# Mutating a helical minibinder against the phosphatase NudJ

The target is NudJ from Oceanimonas, a phosphatase of the Nudix family. The site combines a patch of strands, bearing both hydrophobic and charged side chains, with a loop rich in proline and aspartate.

Target sequence: MSHAVTLAVIVRAGERFLMVEEWQQGQVMFNQPAGHLEAGENLLDGARRELREETGLELPLEEAVGVYQYTAPDNGKHFVRFTFCTEVAAPLATHPQDPDGDIIRCHWLTLEEIEALGEQLRSPLILASLRDYLAGERFPLSALKGWD

Starting minibinder, 63 residues: QSPIDQAVEFFREKDLQGAIDILTKEAGMSDQTFLELLRRYKEAGDGSMSDDELRDLIREFLQ

Predicted structure:
């Protein structure tokens, strides 16, 4: 039994954050741009790929916010989630290109609007990481080492 | 090209944003109605409907 590694990105524009509306097992859920690390892929490339696939955006990642362990109560799956962040001057147009055809659209939401989504949020790590980000928790991308 | 035909193309391309945009903005479908249409489409399995079946489904939800 192994842990799944996932990559997520907080994209901030002023007081708004980029959120992805997605079809998940018969219902609409909301997440940060996020997905699984693929075999042979480094963490930063995986985070950039998921951002591009789910939103159409190609942005530099600026820092990491945290590394989160989580066991999903509904299926018992174990996750290690690396959350990165970047900031843009204003909300950008998005064009999801996800290969599975599950991303409905993207939204630029305030923290209050995200909190109001309640049980439609894909995991508790969404608000946890946003709160850490707003508290100023960061570590440099140079802390993430890989062999090239 | 009609909004229905454009929506079928968007579904084929796995571009749900294109599909919801064209149906809500050009064909008057509500967001809630689109999500009900999407549920029916997903329950059948992506790509399992013919173009004609998908057109008929979209027309059903536009009535």

All structures and binding outcomes here are computed predictions, not experimental measurements.

In the starting model, binder helix 2 sets Leu16 and Gln17 against the target's loop and the strand carrying Ile104 and Arg105. Helix 3 covers target Trp23 and Val28, with salt bridges from binder Asp31 to target Arg105 and from binder Lys42 to target Asp102. Each mutant is made from, and compared with, the best binder so far, called the parent.

## 1. Serines in place of Leu35 and Lys42

The calculation strongly disfavors this pair, and no reliable pose emerges. In the parent, Leu35 rests on target Val28, while Lys42 lies against target Trp23, hydrogen-bonds to the Gly101 backbone and pairs with Asp102. Serine is probably too short for either job, though the two losses cannot be separated.

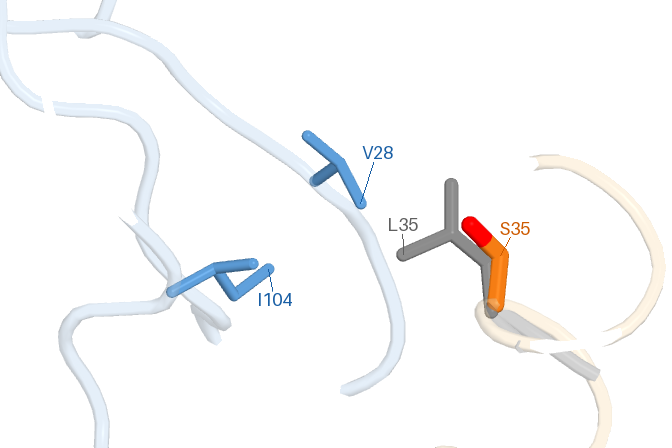
Serine (orange) in place of Leu35 (gray), overlaid on the parent's pose, with target Val28 and Ile104 in blue. These views use one predicted model apiece and draw its polar contacts as dashes; the text follows the consensus of the predictions, so the two can differ.

## 2. Proline in place of Asp46, arginine in place of Glu60

Predicted binding falls sharply, leaving the binder's placement uncertain. Asp46 sits near the like charge of target Asp102, and Glu60 has no steady target partner, so lost contacts do not explain this. Proline may distort the binder's loop, or the charge reversal may unsettle helix 4.

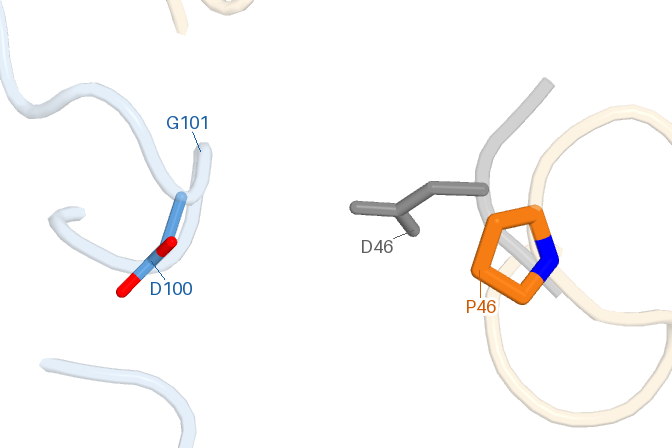
Proline in place of Asp46, laid onto the parent's pose near target Asp100 and Gly101.

## 3. Tryptophan in place of Gln17

This mutation is predicted to impair binding severely. Gln17 hydrogen-bonds to the backbone of target Thr94, lies against Pro96 and Arg105, and makes a main-chain hydrogen bond with Ile104. With tryptophan the model finds no convincing arrangement, suggesting that a bulky, rigid ring cannot follow glutamine's close approach.

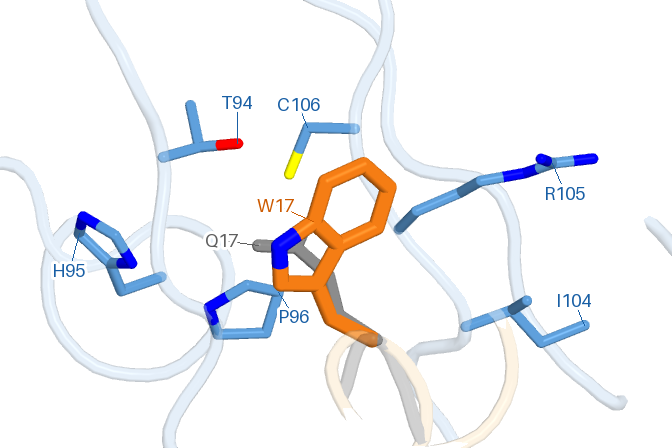
Tryptophan in place of Gln17, superimposed on the parent's pose beside target Thr94, Pro96, Ile104 and Arg105.

## 4. Valine in place of Gln17, lysine in place of Arg39

The modelled interaction gets much weaker and loses its defined pose. Valine lacks the amide that Gln17 offers target Thr94, and its branched side chain suits a helix less well. Lysine keeps the charge of Arg39 but may cover target Trp23 less effectively. Either mutation could be responsible.

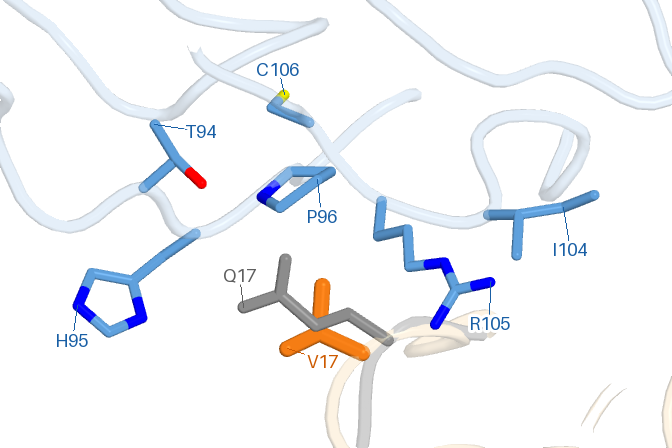
Valine in place of Gln17, laid onto the parent's pose with target Thr94, Pro96 and Arg105.

## 5. Glutamate in place of Lys42, phenylalanine in place of Asp46

Together these are heavily disfavored by the calculation, with no dependable placement of the binder. Replacing Asp46 removes one negative charge near target Asp102, but Glu42 introduces another where the parent has a salt bridge. Repulsion from the acidic loop is plausible, although the phenylalanine may contribute.

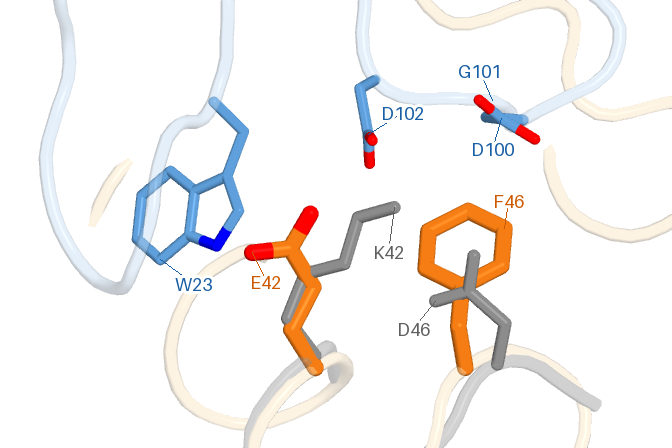
Glutamate and phenylalanine in place of Lys42 and Asp46, overlaid on the parent's pose by target Trp23 and Asp102.

## 6. Glutamates in place of Lys14 and Leu16

The calculation predicts a large loss of binding. In the parent, both residues touch target Gly101, and Leu16 also runs along Asp102, Ile103 and Ile104. The mutant has no settled pose, perhaps because it brings carboxylates toward an acidic loop while giving up hydrophobic contact.

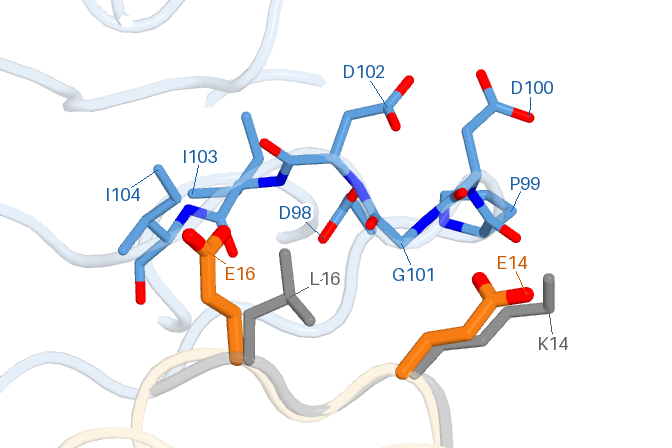
Glutamates in place of Lys14 and Leu16, laid onto the parent's pose along target Asp98 through Ile104.

## 7. Histidine in place of Lys14, isoleucine in place of Leu16

This mutant is strongly disfavored by the calculation and cannot be placed with confidence. Histidine largely gives up the positive charge beside target Gly101, and isoleucine changes the shape presented to the stretch from Gly101 to Ile104. Neither clearly accounts for so large an effect.

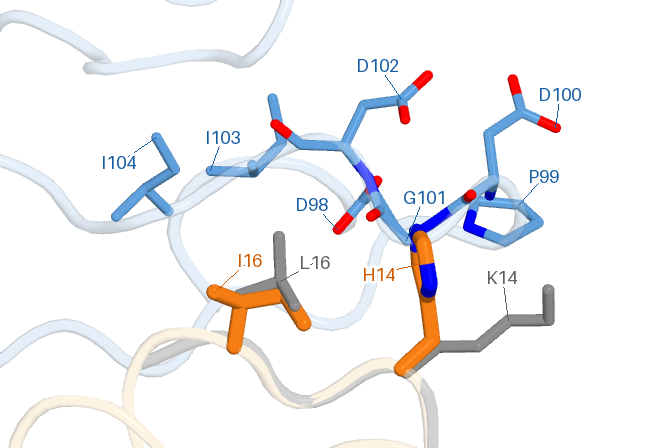
Histidine and isoleucine in place of Lys14 and Leu16, superimposed on the parent's pose along target Asp98 through Ile104.

## 8. Threonine in place of Leu16, phenylalanine in place of Leu38

The modelled interaction gets stronger, and this mutant becomes the parent. Thr16 touches less of the target than leucine does, but keeps Ile104 and adds a hydrogen bond to the Gly101 backbone. Phe38 retains leucine's partners, target Trp23 and Ile104, now with an aromatic face. Both substitutions make chemical sense, and neither can take sole credit.

Nearby, binder Lys14 shifts from target Gly101 to Pro99 and Asp100, and binder Asp15 gains a hydrogen bond to target His95. The binder's Lys42 loses its bond to target Gly101, while its Asp46 is no longer close to target Asp102.

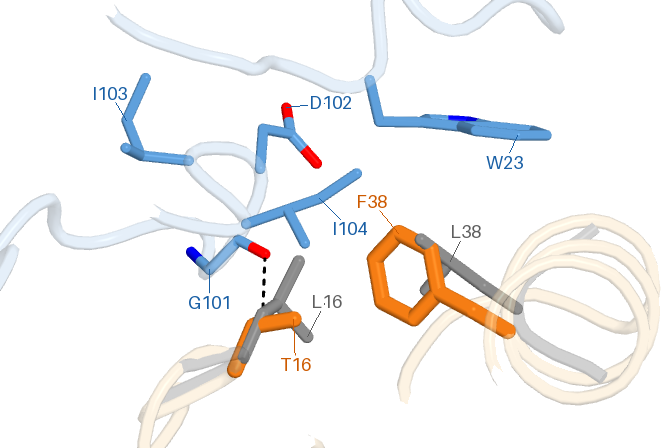
Threonine and phenylalanine in place of Leu16 and Leu38, with target Trp23, Gly101 and Ile104.

## 9. Alanine in place of Phe61

Binding is predicted to suffer greatly. Neither side chain makes steady contact with the target, yet binder Gln17 loses its main-chain bond to target Ile104 and its contact with Arg105, and binder Lys14 leaves target Pro99. Phe61 may support the binder's fold and so position the interface indirectly.

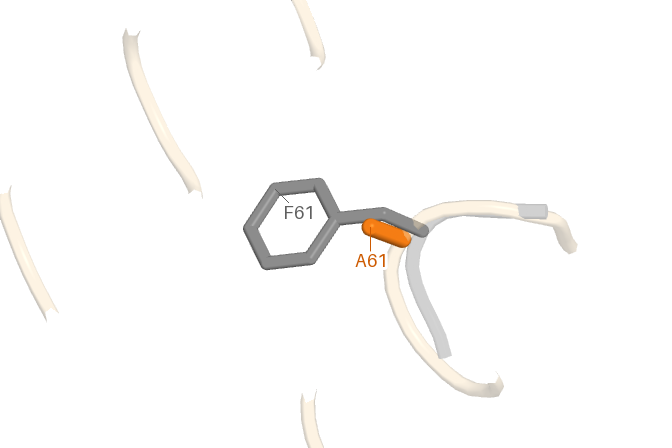
Alanine in place of Phe61, with no target residue near enough to draw.

## 10. Tyrosine in place of Leu35

The calculation favors this mutation, which is carried forward with Thr16 and Phe38. Tyrosine keeps leucine's contact with target Val28, reaches Ile104, and hydrogen-bonds to Glu21 and Arg105. A ring with a polar tip seems well matched to a hydrophobic patch bordered by charges.

Binder Arg39 also gains a hydrogen bond to the backbone of target Gly26. The predicted improvement comes despite binder Lys14, Asp15 and Phe38 losing their respective contacts with target Pro99, His95 and Ile104.

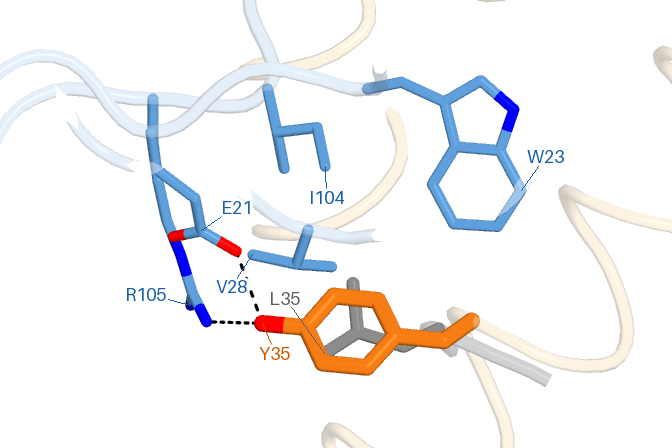
Tyrosine in place of Leu35, among target Glu21, Trp23, Val28, Ile104 and Arg105.

## 11. Methionine in place of Thr16

Here the modelled interaction weakens. Methionine still touches target Gly101 and Ile104, but the hydrogen bond to the Gly101 backbone is gone, and binder Lys14 moves from target Asp100 to Gly101. A small hydroxyl-bearing side chain appears more useful here than extra hydrophobic length.

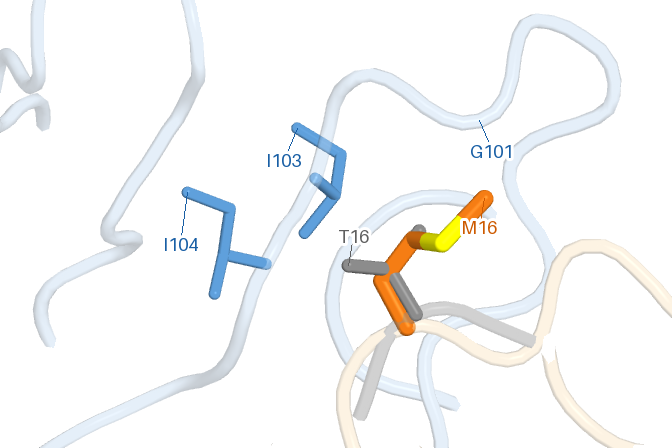
Methionine in place of Thr16, beside target Gly101, Ile103 and Ile104.

## 12. Methionine in place of Gln17, alanine in place of Arg39

This combination is predicted to impair binding. Met17 lies against target His95, Pro96 and Arg105 without glutamine's hydrogen bonds to Thr94 and Ile104. Ala39 still meets target Trp23 but cannot bond to Gly26. Binder Asp15 regains its bond to target His95, apparently too little to offset the combined losses.

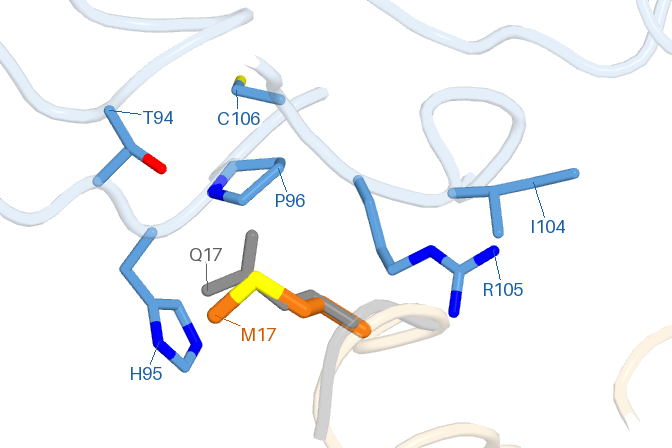
Methionine in place of Gln17, with target Thr94, His95, Pro96, Ile104 and Arg105.

## 13. Glycine in place of Tyr35

Glycine is strongly disfavored by the calculation, which yields no trustworthy pose. It removes both the ring that covers target Val28 and Ile104 and the hydroxyl that reaches Glu21 and Arg105. Its flexibility may also loosen helix 3.

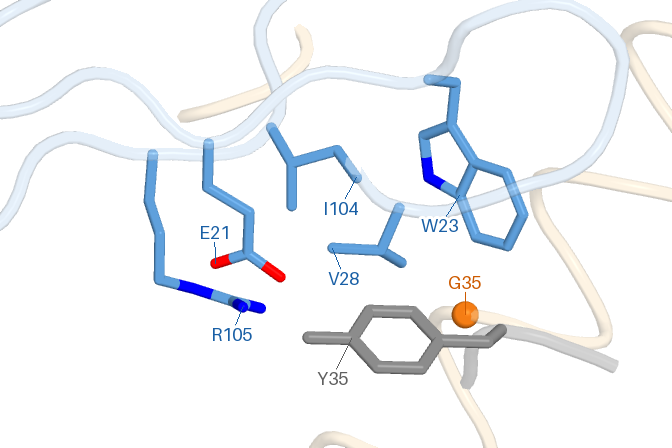
Glycine in place of Tyr35, opposite target Glu21, Val28, Ile104 and Arg105.

## 14. Glutamate in place of Tyr35

Predicted binding drops steeply, and the complex is poorly defined. Glutamate could in principle pair with target Arg105, but it would also approach Glu21 and offer Val28 and Ile104 a poor substitute for an aromatic ring.

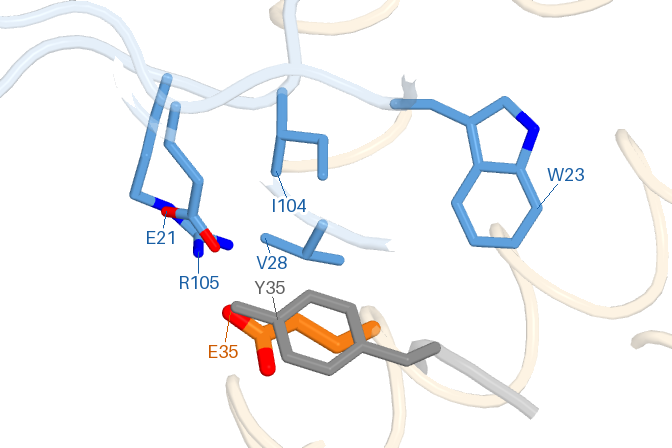
Glutamate in place of Tyr35, near target Glu21, Val28, Ile104 and Arg105.

## 15. Phenylalanine in place of Tyr35

The modelled interaction becomes far weaker. Phenylalanine preserves the contacts with target Val28 and Ile104 but loses the hydrogen bonds to Glu21 and Arg105. Since the two side chains differ only by a hydroxyl, this is a clean indication that those bonds underlie much of tyrosine's predicted advantage.

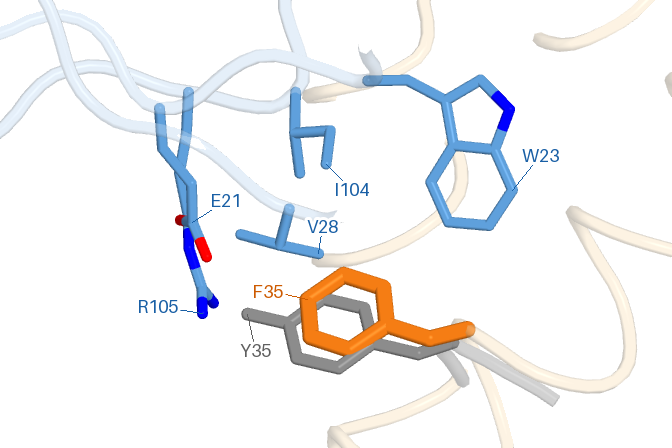
Phenylalanine in place of Tyr35, with target Glu21, Val28, Ile104 and Arg105.

## 16. Proline in place of Asp31, aspartate in place of Tyr35

The calculation heavily disfavors the pair and settles on no clear pose. Both parent residues engage target Arg105, Asp31 through a salt bridge and Tyr35 through a hydrogen bond. Proline has no charge to offer, and aspartate is probably too short and polar to stand in for tyrosine.

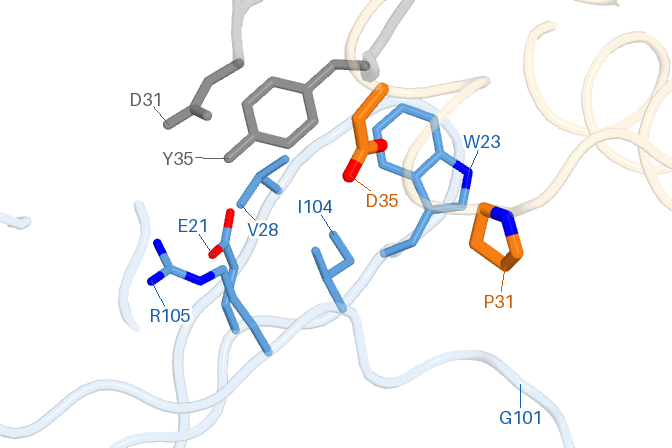
Proline and aspartate in place of Asp31 and Tyr35, with target Glu21, Val28, Ile104 and Arg105.

## 17. Leucine in place of Ile20, serine in place of Lys42

Weaker binding is predicted for this mutant. Ile20 touches target Ile104 and Arg105, whereas leucine keeps only Arg105. In this parent, Lys42 bonds to the backbone of target Asp100 and pairs with Asp102; serine merely grazes target Trp23. Binder Lys14 and Asp15 pick up target Pro99 and His95 respectively, which does not seem to compensate.

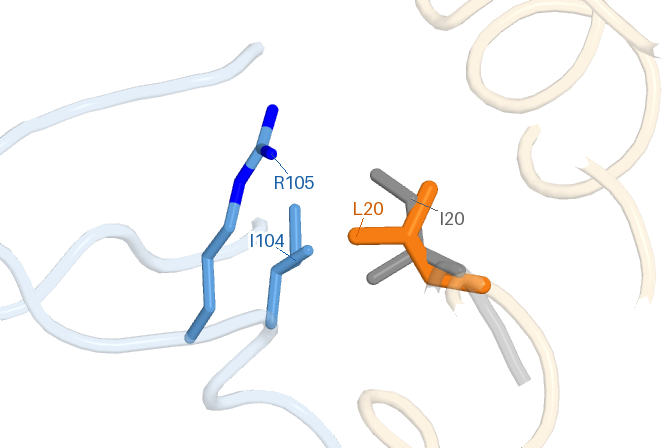
Leucine in place of Ile20, next to target Ile104 and Arg105.

## 18. Histidine in place of Phe38, arginine in place of Lys42

These mutations are disfavored by the calculation. His38 stays against target Trp23 and adds a hydrogen bond to it, and binder Arg42 and Tyr35 now touch that ring too. Arginine preserves the salt bridge to target Asp102 but not lysine's bond to the Asp100 backbone. That loss, or the more polar ring at position 38, may outweigh the added contacts.

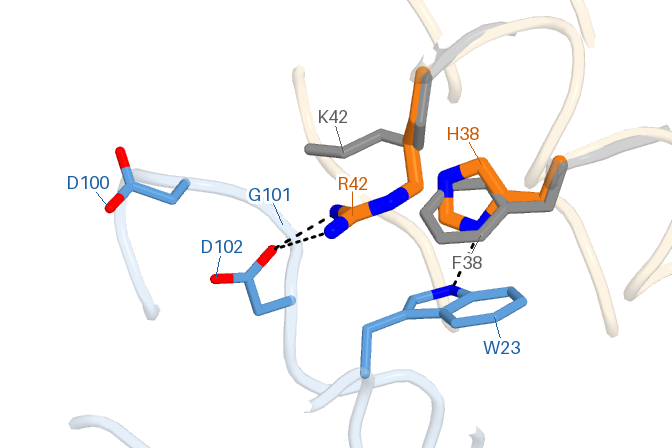
Histidine and arginine in place of Phe38 and Lys42, with target Trp23, Asp100 and Asp102.

## 19. Leucine in place of Thr16, phenylalanine in place of Tyr35

Binding is predicted to be greatly impaired, and the binder adopts a different pose. Leu16 now meets target Phe30 and Gln120, while Phe35 lies among target Phe30, His107, Leu109, Glu113 and Leu117. The missing hydroxyls, which bond to target Gly101, Glu21 and Arg105 in the parent, probably help specify where the binder sits.

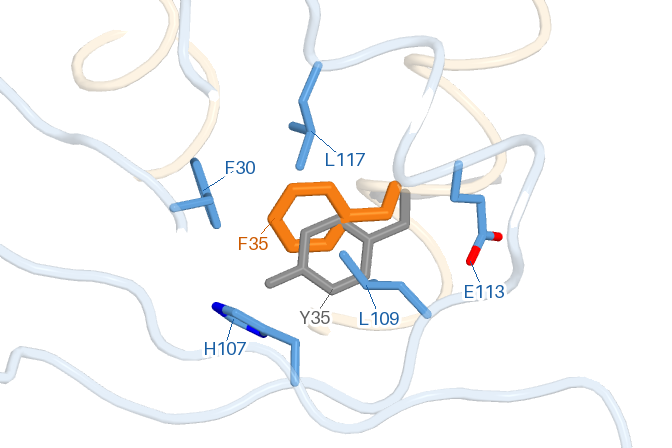
Phenylalanine in place of Tyr35, with the parent laid onto the new pose by target Phe30, His107, Leu109, Glu113 and Leu117.

## What the predictions favor at this site

The best design is mutant 10, with threonine in place of Leu16, tyrosine in place of Leu35 and phenylalanine in place of Leu38. The calculation favors it over the start by a wide margin and models its interface confidently.

Final sequence: QSPIDQAVEFFREKDTQGAIDILTKEAGMSDQTFYELFRRYKEAGDGSMSDDELRDLIREFLQ

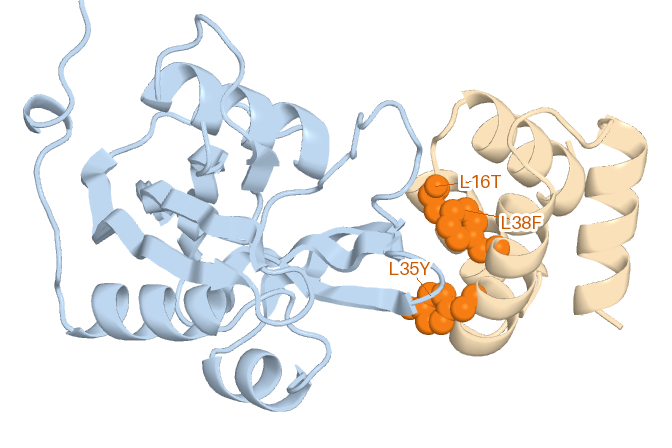
The final complex, with the target pale blue, the binder pale orange and side chains that differ from the start as orange spheres.

The predictions favor covering target Trp23, Val28 and Ile104 while hydrogen-bonding to the groups around them. The clearest preference is for tyrosine at binder position 35, whose hydroxyl reaches target Glu21 and Arg105. On helix 2, a small polar Thr16 and the amide of Gln17 suit the backbone of the target's loop.

Other preferences are less certain because they come from paired mutations: binder Ile20 against target Ile104, a nonpolar ring at position 38 against target Trp23, and binder Arg39 reaching target Gly26. The same holds for the binder's Asp31 and Lys42, which complement target Arg105 and Asp102.

The calculations argue against adding carboxylates opposite the acidic loop, placing a bulky ring at position 17, trading hydrogen bonds for purely hydrophobic contact, or trimming away binder Phe61, which appears to matter even without steady contact with the target.